User: How does this starting minibinder sit on its target, a peptide carrier protein from Streptomyces?

Target: MSVPASVPASVPSAGPAAAQHTEHSVESLSGWLADRIALYLKRSPAEIVPSVPLAEYGLDSVAALSLCGDIEEDFDLVLEPTVAWDYPTVDALAGHLVEELRALARDAR

Starting design: SKQEKLRKIVQIIKEIASALIEAEEAGEFGYENVKKLLYSLYEKQKGNLSEDVRKEFLKIIEVFLEQFKKDLEAEASQ

The predicted pose of the binder on its target:
């Protein structure tokens, strides 16, 4: 009587996925940047004021270079290695990154 | 080669940062020691890198050393 032949082979879970990184805004990148910079500075992200130069918080040259690498890795961007010095606030850097990402999106069309 | 170049450059930046942290912990964070350290990393790896990546590696070193020298001079001027 009971031959349990109903073995589900596999259950493809439709992913959760809403593409979390498909919309990059100055606000979302500012949040990401504040979180990362706070880790380097050992502070709360809430303490990072977006208009204050990061050198005033004591972000040193090593952390600035590391931040550049983290950005390139997470967002698949090619950046000048001077970027954290050229755009030394969260606001300025976020604005620059939005423009880089928008330019990449246009080229990929 | 574009995404491969990017990944090499990210790796180079992270290796530079790691070596600098170790030098700082060892008390060897003077300008001349840091300069020697960074160019030795370059010399060790350059044979395995394309010309474009080698040029970018040297640019990273030069940019970092310029800023690091300014940081040290600003500190000494206190």
């Amino acid at each position: 009587m009971s031959v349990p032949a109903s073995v589900p082979a596999s259950v493809p879970s439709a992913g959760p996925a809403a593409a979390q990184h498909t919309e990059h805004s100055v606000e979302s990148l500012s949040g990401w940047l504040a979180d990362r910079i706070a880790l380097y500075l050992k502070r709360s992200p809430a303490e990072i004021v977006p208009s204050v130069p990061l050198a005033e918080y004591g972000l040193d040259s090593v952390a600035a270079l590391s931040l550049c690498g983290d950005i390139e890795e997470d967002f698949d961007l090619v950046l000048e290695p001077t970027v954290a010095w050229d755009y030394p606030t969260v606001d300025a850097l976020a604005g620059h990154l939005v423009e880089e990402l928008r330019a990449l999106a246009r080229d990929a069309r | 080669s574009k995404q491969e170049k990017l990944r090499k450059i990210v790796q180079i930046i992270k290796e530079i940062a790691s070596a600098l942290i170790e030098a700082e912990e060892a008390g060897e964070f003077g300008y001349e020691n840091v300069k020697k350290l960074l160019y030795s990393l370059y010399e060790k790896q350059k044979g395995n890198l394309s010309e474009d990546v080698r040029k970018e590696f040297l640019k990273i070193i030069e940019v970092f050393l310029e800023q690091f020298k300014k940081d040290l001079e600003a500190e000494a001027s206190q």

Advisor: It uses its first and third helices. On helix 1, L6, V10, I13, I16 and L20 cover a strip of the target from V62 to V78, and K14 pairs with target D70 and E73. On helix 3, K59, I60, V63 and Q67 meet the target between E80 and W85, while F64 and D71 reach target S61. All structures and outcomes here are computed, not measured, and real binding may differ.

Each design makes one replacement in the template, the best binder so far, which changes only when predicted binding improves.

User: Which better describes the K2->R design: a stronger binder than the template, or a weaker one?

Advisor: A stronger one, by prediction. K2, on helix 1, has no lasting contact. Arginine hydrogen-bonds to the backbone of target D76 and rests against target L104, probably helped by its longer reach. Binder V63 also gains contact with target P81. R2 joins the template.

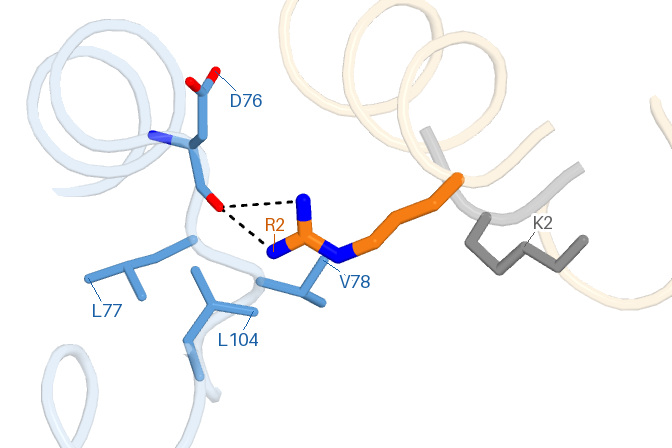
K2->R, with the old side chain in gray, the new one in orange and target D76, L77, V78 and L104 in blue. Each close-up shows one of several predicted models, with close polar atoms joined by dashes; some don't hold up in repeat predictions, and the text doesn't count them.

User: So if I introduce F68->I, does binding go down?

Advisor: Yes, predicted binding drops sharply. F68, on helix 3, only grazes target S61, yet with isoleucine the binder cannot be placed reliably. So slight a contact does not explain the loss.

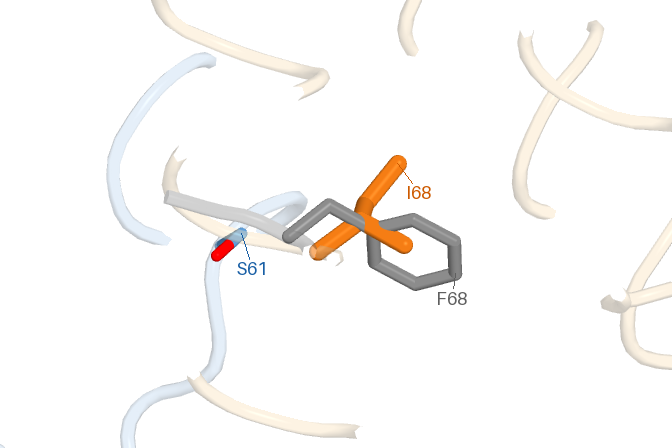
F68->I laid onto the template's pose, beside target S61.

User: What's the likely effect of K14->Y?

Advisor: Likely a large loss in binding. K14, on helix 1, forms a salt bridge with target E73, and the tyrosine design has no dependable placement. This acidic patch probably needs a positive partner.

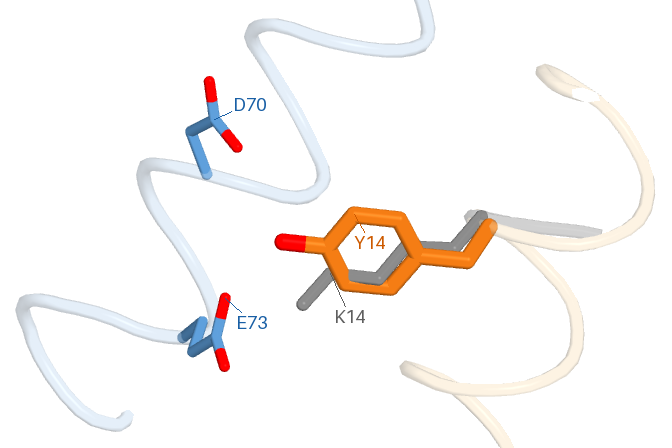
K14->Y laid onto the template's pose, with target D70 and E73.

User: Is binding to the target worse or better with I21->V?

Advisor: Worse, as modelled. Both side chains brush target V62 from helix 1, so the contacts do not show why the smaller one falls short.

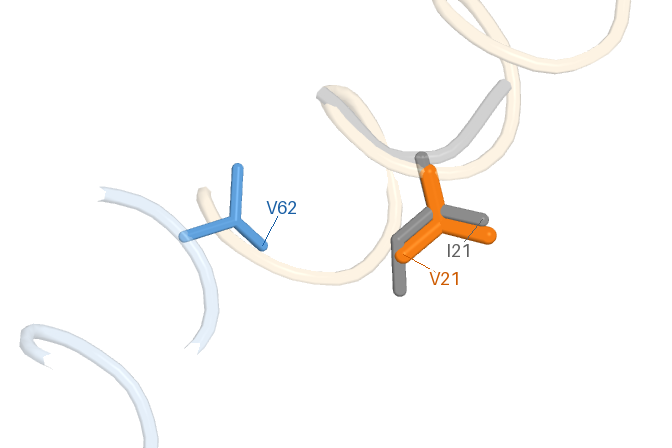
I21->V beside target V62.

User: Does L20->H make a stronger binder or a weaker one?

Advisor: A far weaker one is predicted. L20, on helix 1, lies against target V62, and histidine leaves the binding arrangement uncertain. A polar ring is probably a poor partner for valine's hydrocarbon side chain.

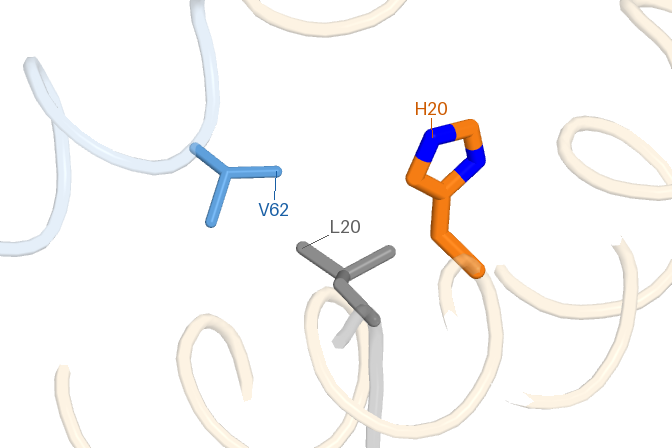
L20->H beside target V62.

User: If I introduce I13->D, does binding go down?

Advisor: Yes, it is expected to drop steeply. I13, midway along helix 1, covers target L65 and G69. With aspartate no reliable complex emerges, plausibly because burying a charge on this nonpolar patch is costly.

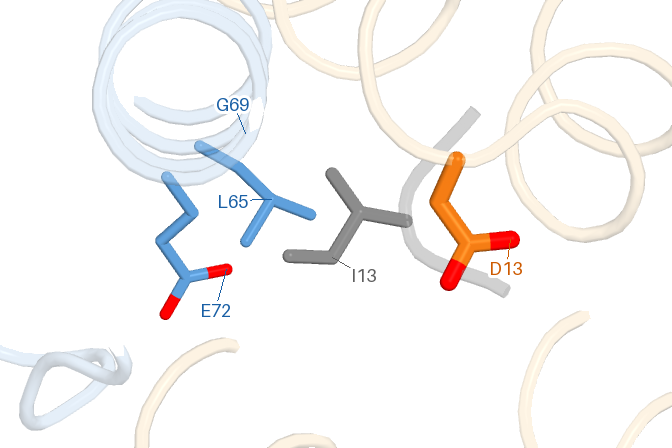
I13->D laid onto the template's pose, with target L65, G69 and E72.

User: What's the likely effect of Q67->H?

Advisor: Likely a large gain in binding. Q67, on helix 3, leans on target W85. Histidine keeps that contact and adds a hydrogen bond to W85, plus a backbone hydrogen bond with target S61. Its compact, rigid ring seems to hold its polar atoms where they are useful. The template now carries R2 and H67.

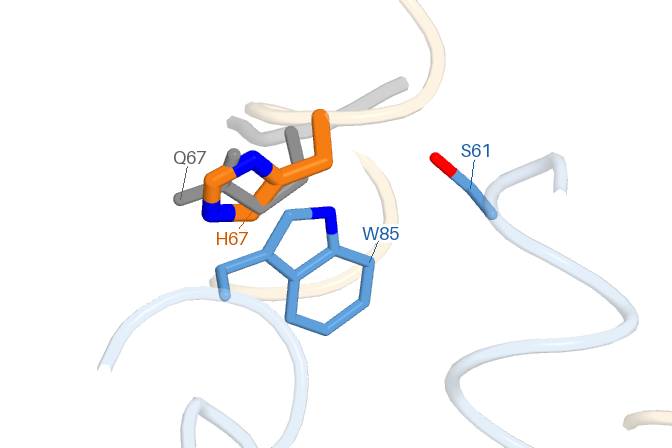
Q67->H with target S61 and W85.

User: Is binding worse or better with K59->R?

Advisor: Much worse, by prediction. At this helix 3 position, both residues form a salt bridge with target E80 and touch target P81. The contacts leave the loss unexplained, but keeping the charge is evidently not enough.

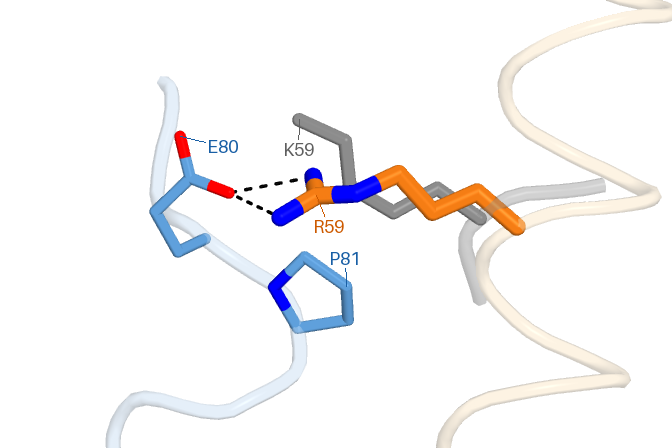
K59->R with target E80 and P81.

User: Which better describes the H67->R design: stronger than the template, or weaker?

Advisor: Far weaker, as computed. Arginine still lies against target W85 but loses the hydrogen bonds to it and to target S61. Glutamine lacks them too, which suggests that they underlie histidine's advantage.

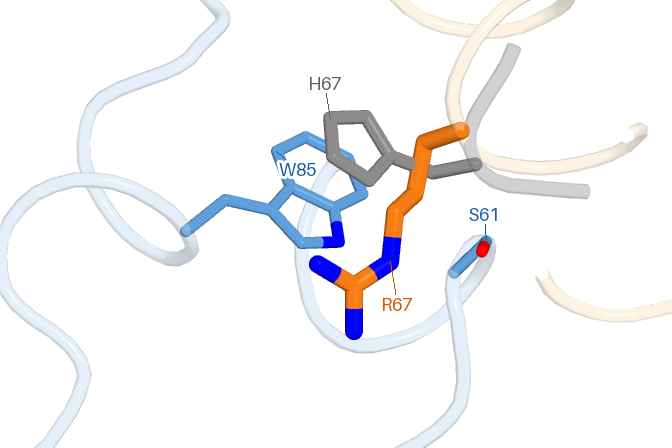
H67->R with target S61 and W85.

User: So if I introduce F29->D, does binding go down?

Advisor: Yes, predicted binding falls a long way. F29, in a binder loop, just skims target V62, and the aspartate design has no trustworthy placement. The ring may support the binder's own fold, though the target contacts cannot establish that.

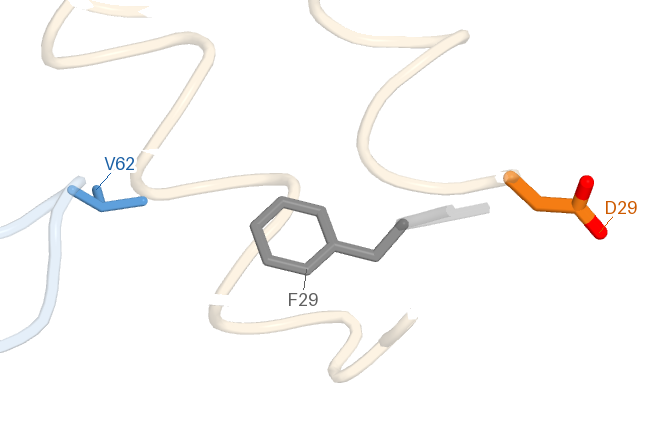
F29->D laid onto the template's pose, beside target V62.

User: What's the likely effect of F64->A?

Advisor: Likely a large loss in binding. From helix 3, F64 presses against target S61 and V62, whereas alanine only grazes target L65. Removing the ring probably leaves a gap in the interface.

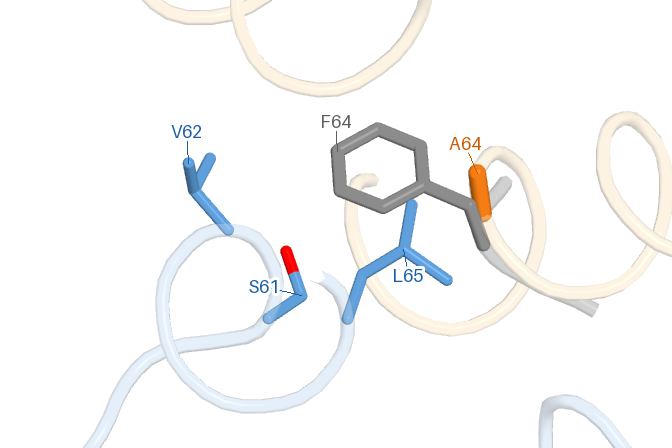
F64->A with target S61, V62 and L65.

User: Is binding worse or better with I13->N?

Advisor: Far worse, as modelled. Asparagine keeps the contact with target G69 and gains a hydrogen bond to target E72, but loses target L65. The new bond apparently cannot make up for that nonpolar contact.

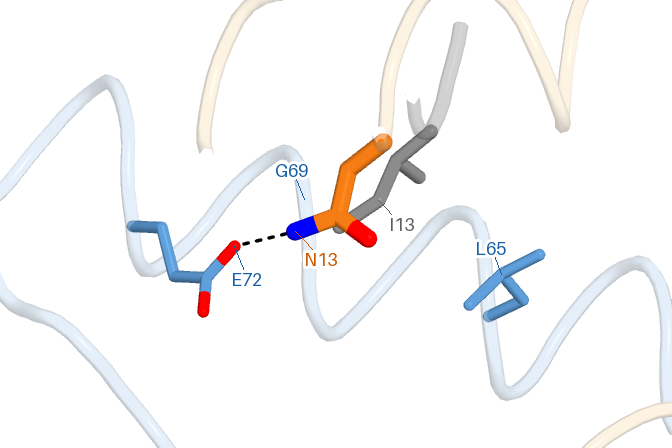
I13->N with target L65, G69 and E72.

User: Does V10->I give a stronger binder or a weaker one?

Advisor: A much weaker one is expected. V10, on helix 1, nestles against target E72 and E73. Isoleucine keeps the first but trades the second for target V78, so one extra carbon may be enough to upset the fit.

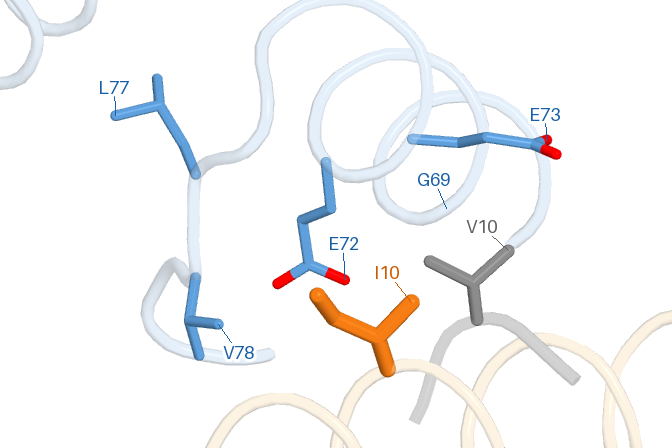
V10->I with target G69, E72, E73, L77 and V78.

User: If I introduce I13->L, does binding go down?

Advisor: Yes, predicted binding drops. Leucine still covers target L65 and G69 and adds target C68. Elsewhere, binder F64 gains target L65, but binder H67 loses its backbone hydrogen bond with target S61. The polar replacements cost more, so this position seems to need a nonpolar side chain first and isoleucine's shape second.

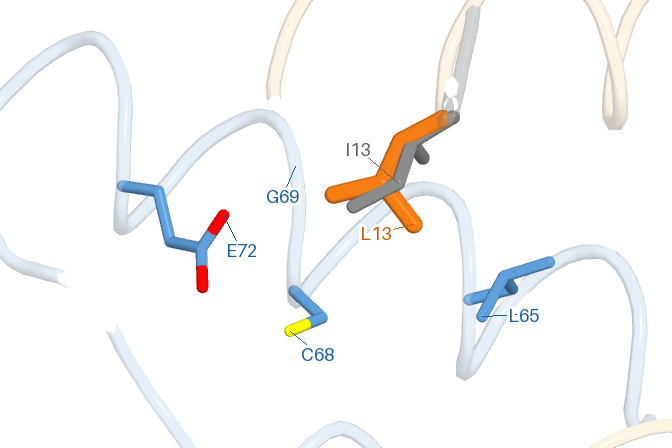
I13->L with target L65, C68, G69 and E72.

User: What's the likely effect of D71->L?

Advisor: Likely a large loss in binding. D71, on helix 3, hydrogen-bonds to both the backbone and side chain of target S61. Leucine's side chain can do neither, and the binder's placement becomes uncertain, suggesting that these bonds anchor it.

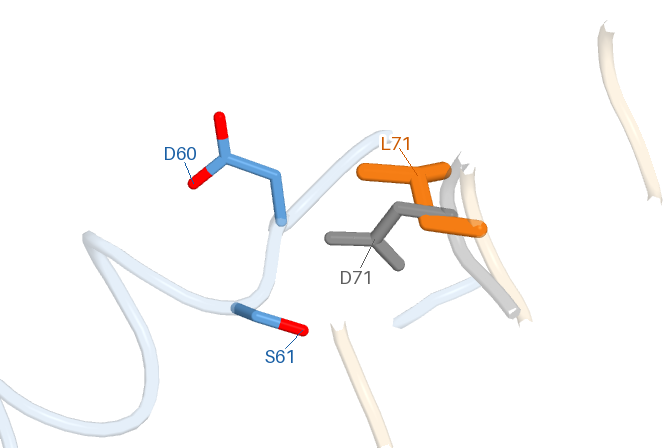
D71->L laid onto the template's pose, with target D60 and S61.

User: Is binding worse or better with K5->Y?

Advisor: Better, by prediction. K5, on helix 1, has no stable contact, while tyrosine lightly meets target V78. Binder R2 also settles against target D76, and binder I16 loses target L65. The gain may come from a small shift in seating as much as from the ring's own contact. Y5 joins R2 and H67 in the template.

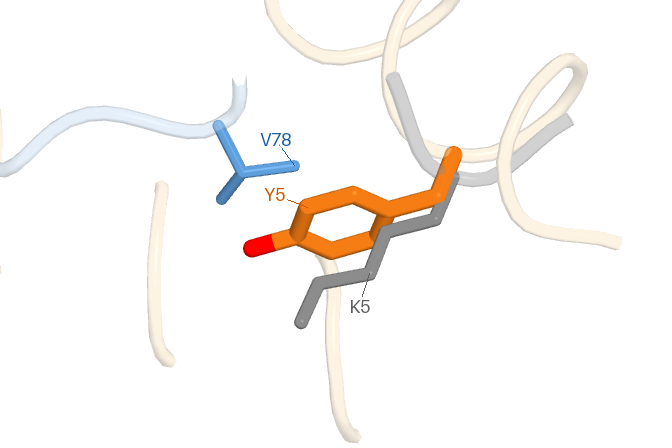
K5->Y beside target V78.

User: Which better describes the R2->W design: stronger than the template, or weaker?

Advisor: Far weaker, as computed. Tryptophan still touches target D76, but gives up arginine's salt bridge and backbone hydrogen bond there, along with the contact to target L104. Since lysine also does less well, both charge and arginine's particular hydrogen-bonding geometry probably matter.

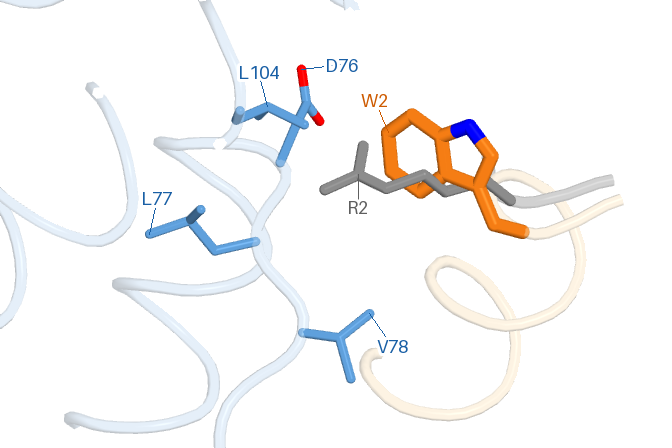
R2->W with target D76, L77, V78 and L104.

User: So if I introduce E56->D, does binding go down?

Advisor: Yes, it is predicted to drop sharply. E56, on helix 3, just reaches target L79 and P81, and the shorter aspartate holds no contact. Binder I60 loses target L65 while binder I16 regains it, and binder D71 meets target D60. This suggests a shifted fit, though it does not clearly explain so large a loss.

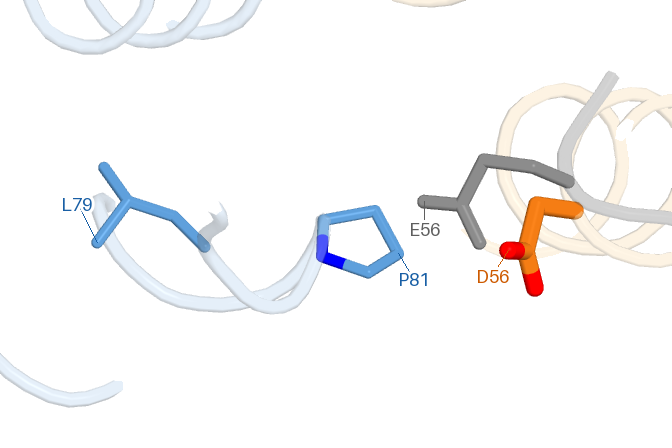
E56->D with target L79 and P81.

User: Which design comes out best overall?

Advisor: The one carrying K2->R, K5->Y and Q67->H. It is predicted to bind far better than the start, and its interface is modelled with confidence.

Final design: SRQEYLRKIVQIIKEIASALIEAEEAGEFGYENVKKLLYSLYEKQKGNLSEDVRKEFLKIIEVFLEHFKKDLEAEASQ

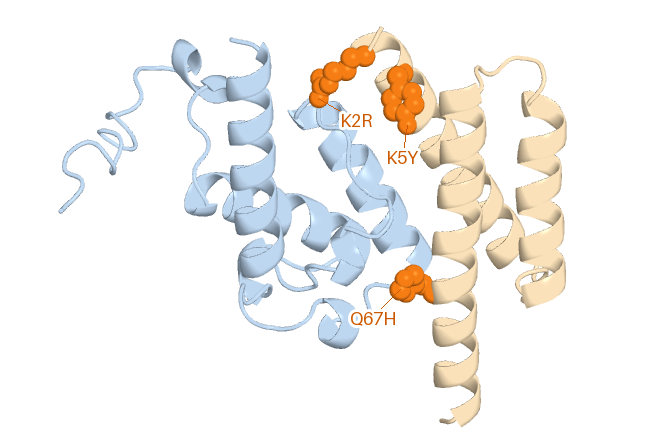
The whole final complex, with the target in pale blue, the binder in pale orange and the side chains from K2->R, K5->Y and Q67->H as orange spheres.

User: What does this target want from a binder?

Advisor: The predictions favor a closely fitted nonpolar center. Binder I13, L20 and F64 cover the target around V62, L65 and G69, with a small valine at binder position 10. Binder L6, I60 and V63 also line the interface, though no design varies them.

Around that center, they favor specific polar partners: binder R2, K14 and K59 for target D76, E73 and E80 respectively, binder H67 for target W85 and S61, and binder D71 for target S61. At the binder's margins, they prefer tyrosine at position 5 and keeping I21, F29, E56 and F68, light as those contacts are.

They argue against putting polar groups in the center, removing aromatic bulk, or giving up the salt bridges and hydrogen bonds around it. Even similar side chains call for caution, since V10->I, I13->L, I21->V, E56->D and K59->R all weaken predicted binding.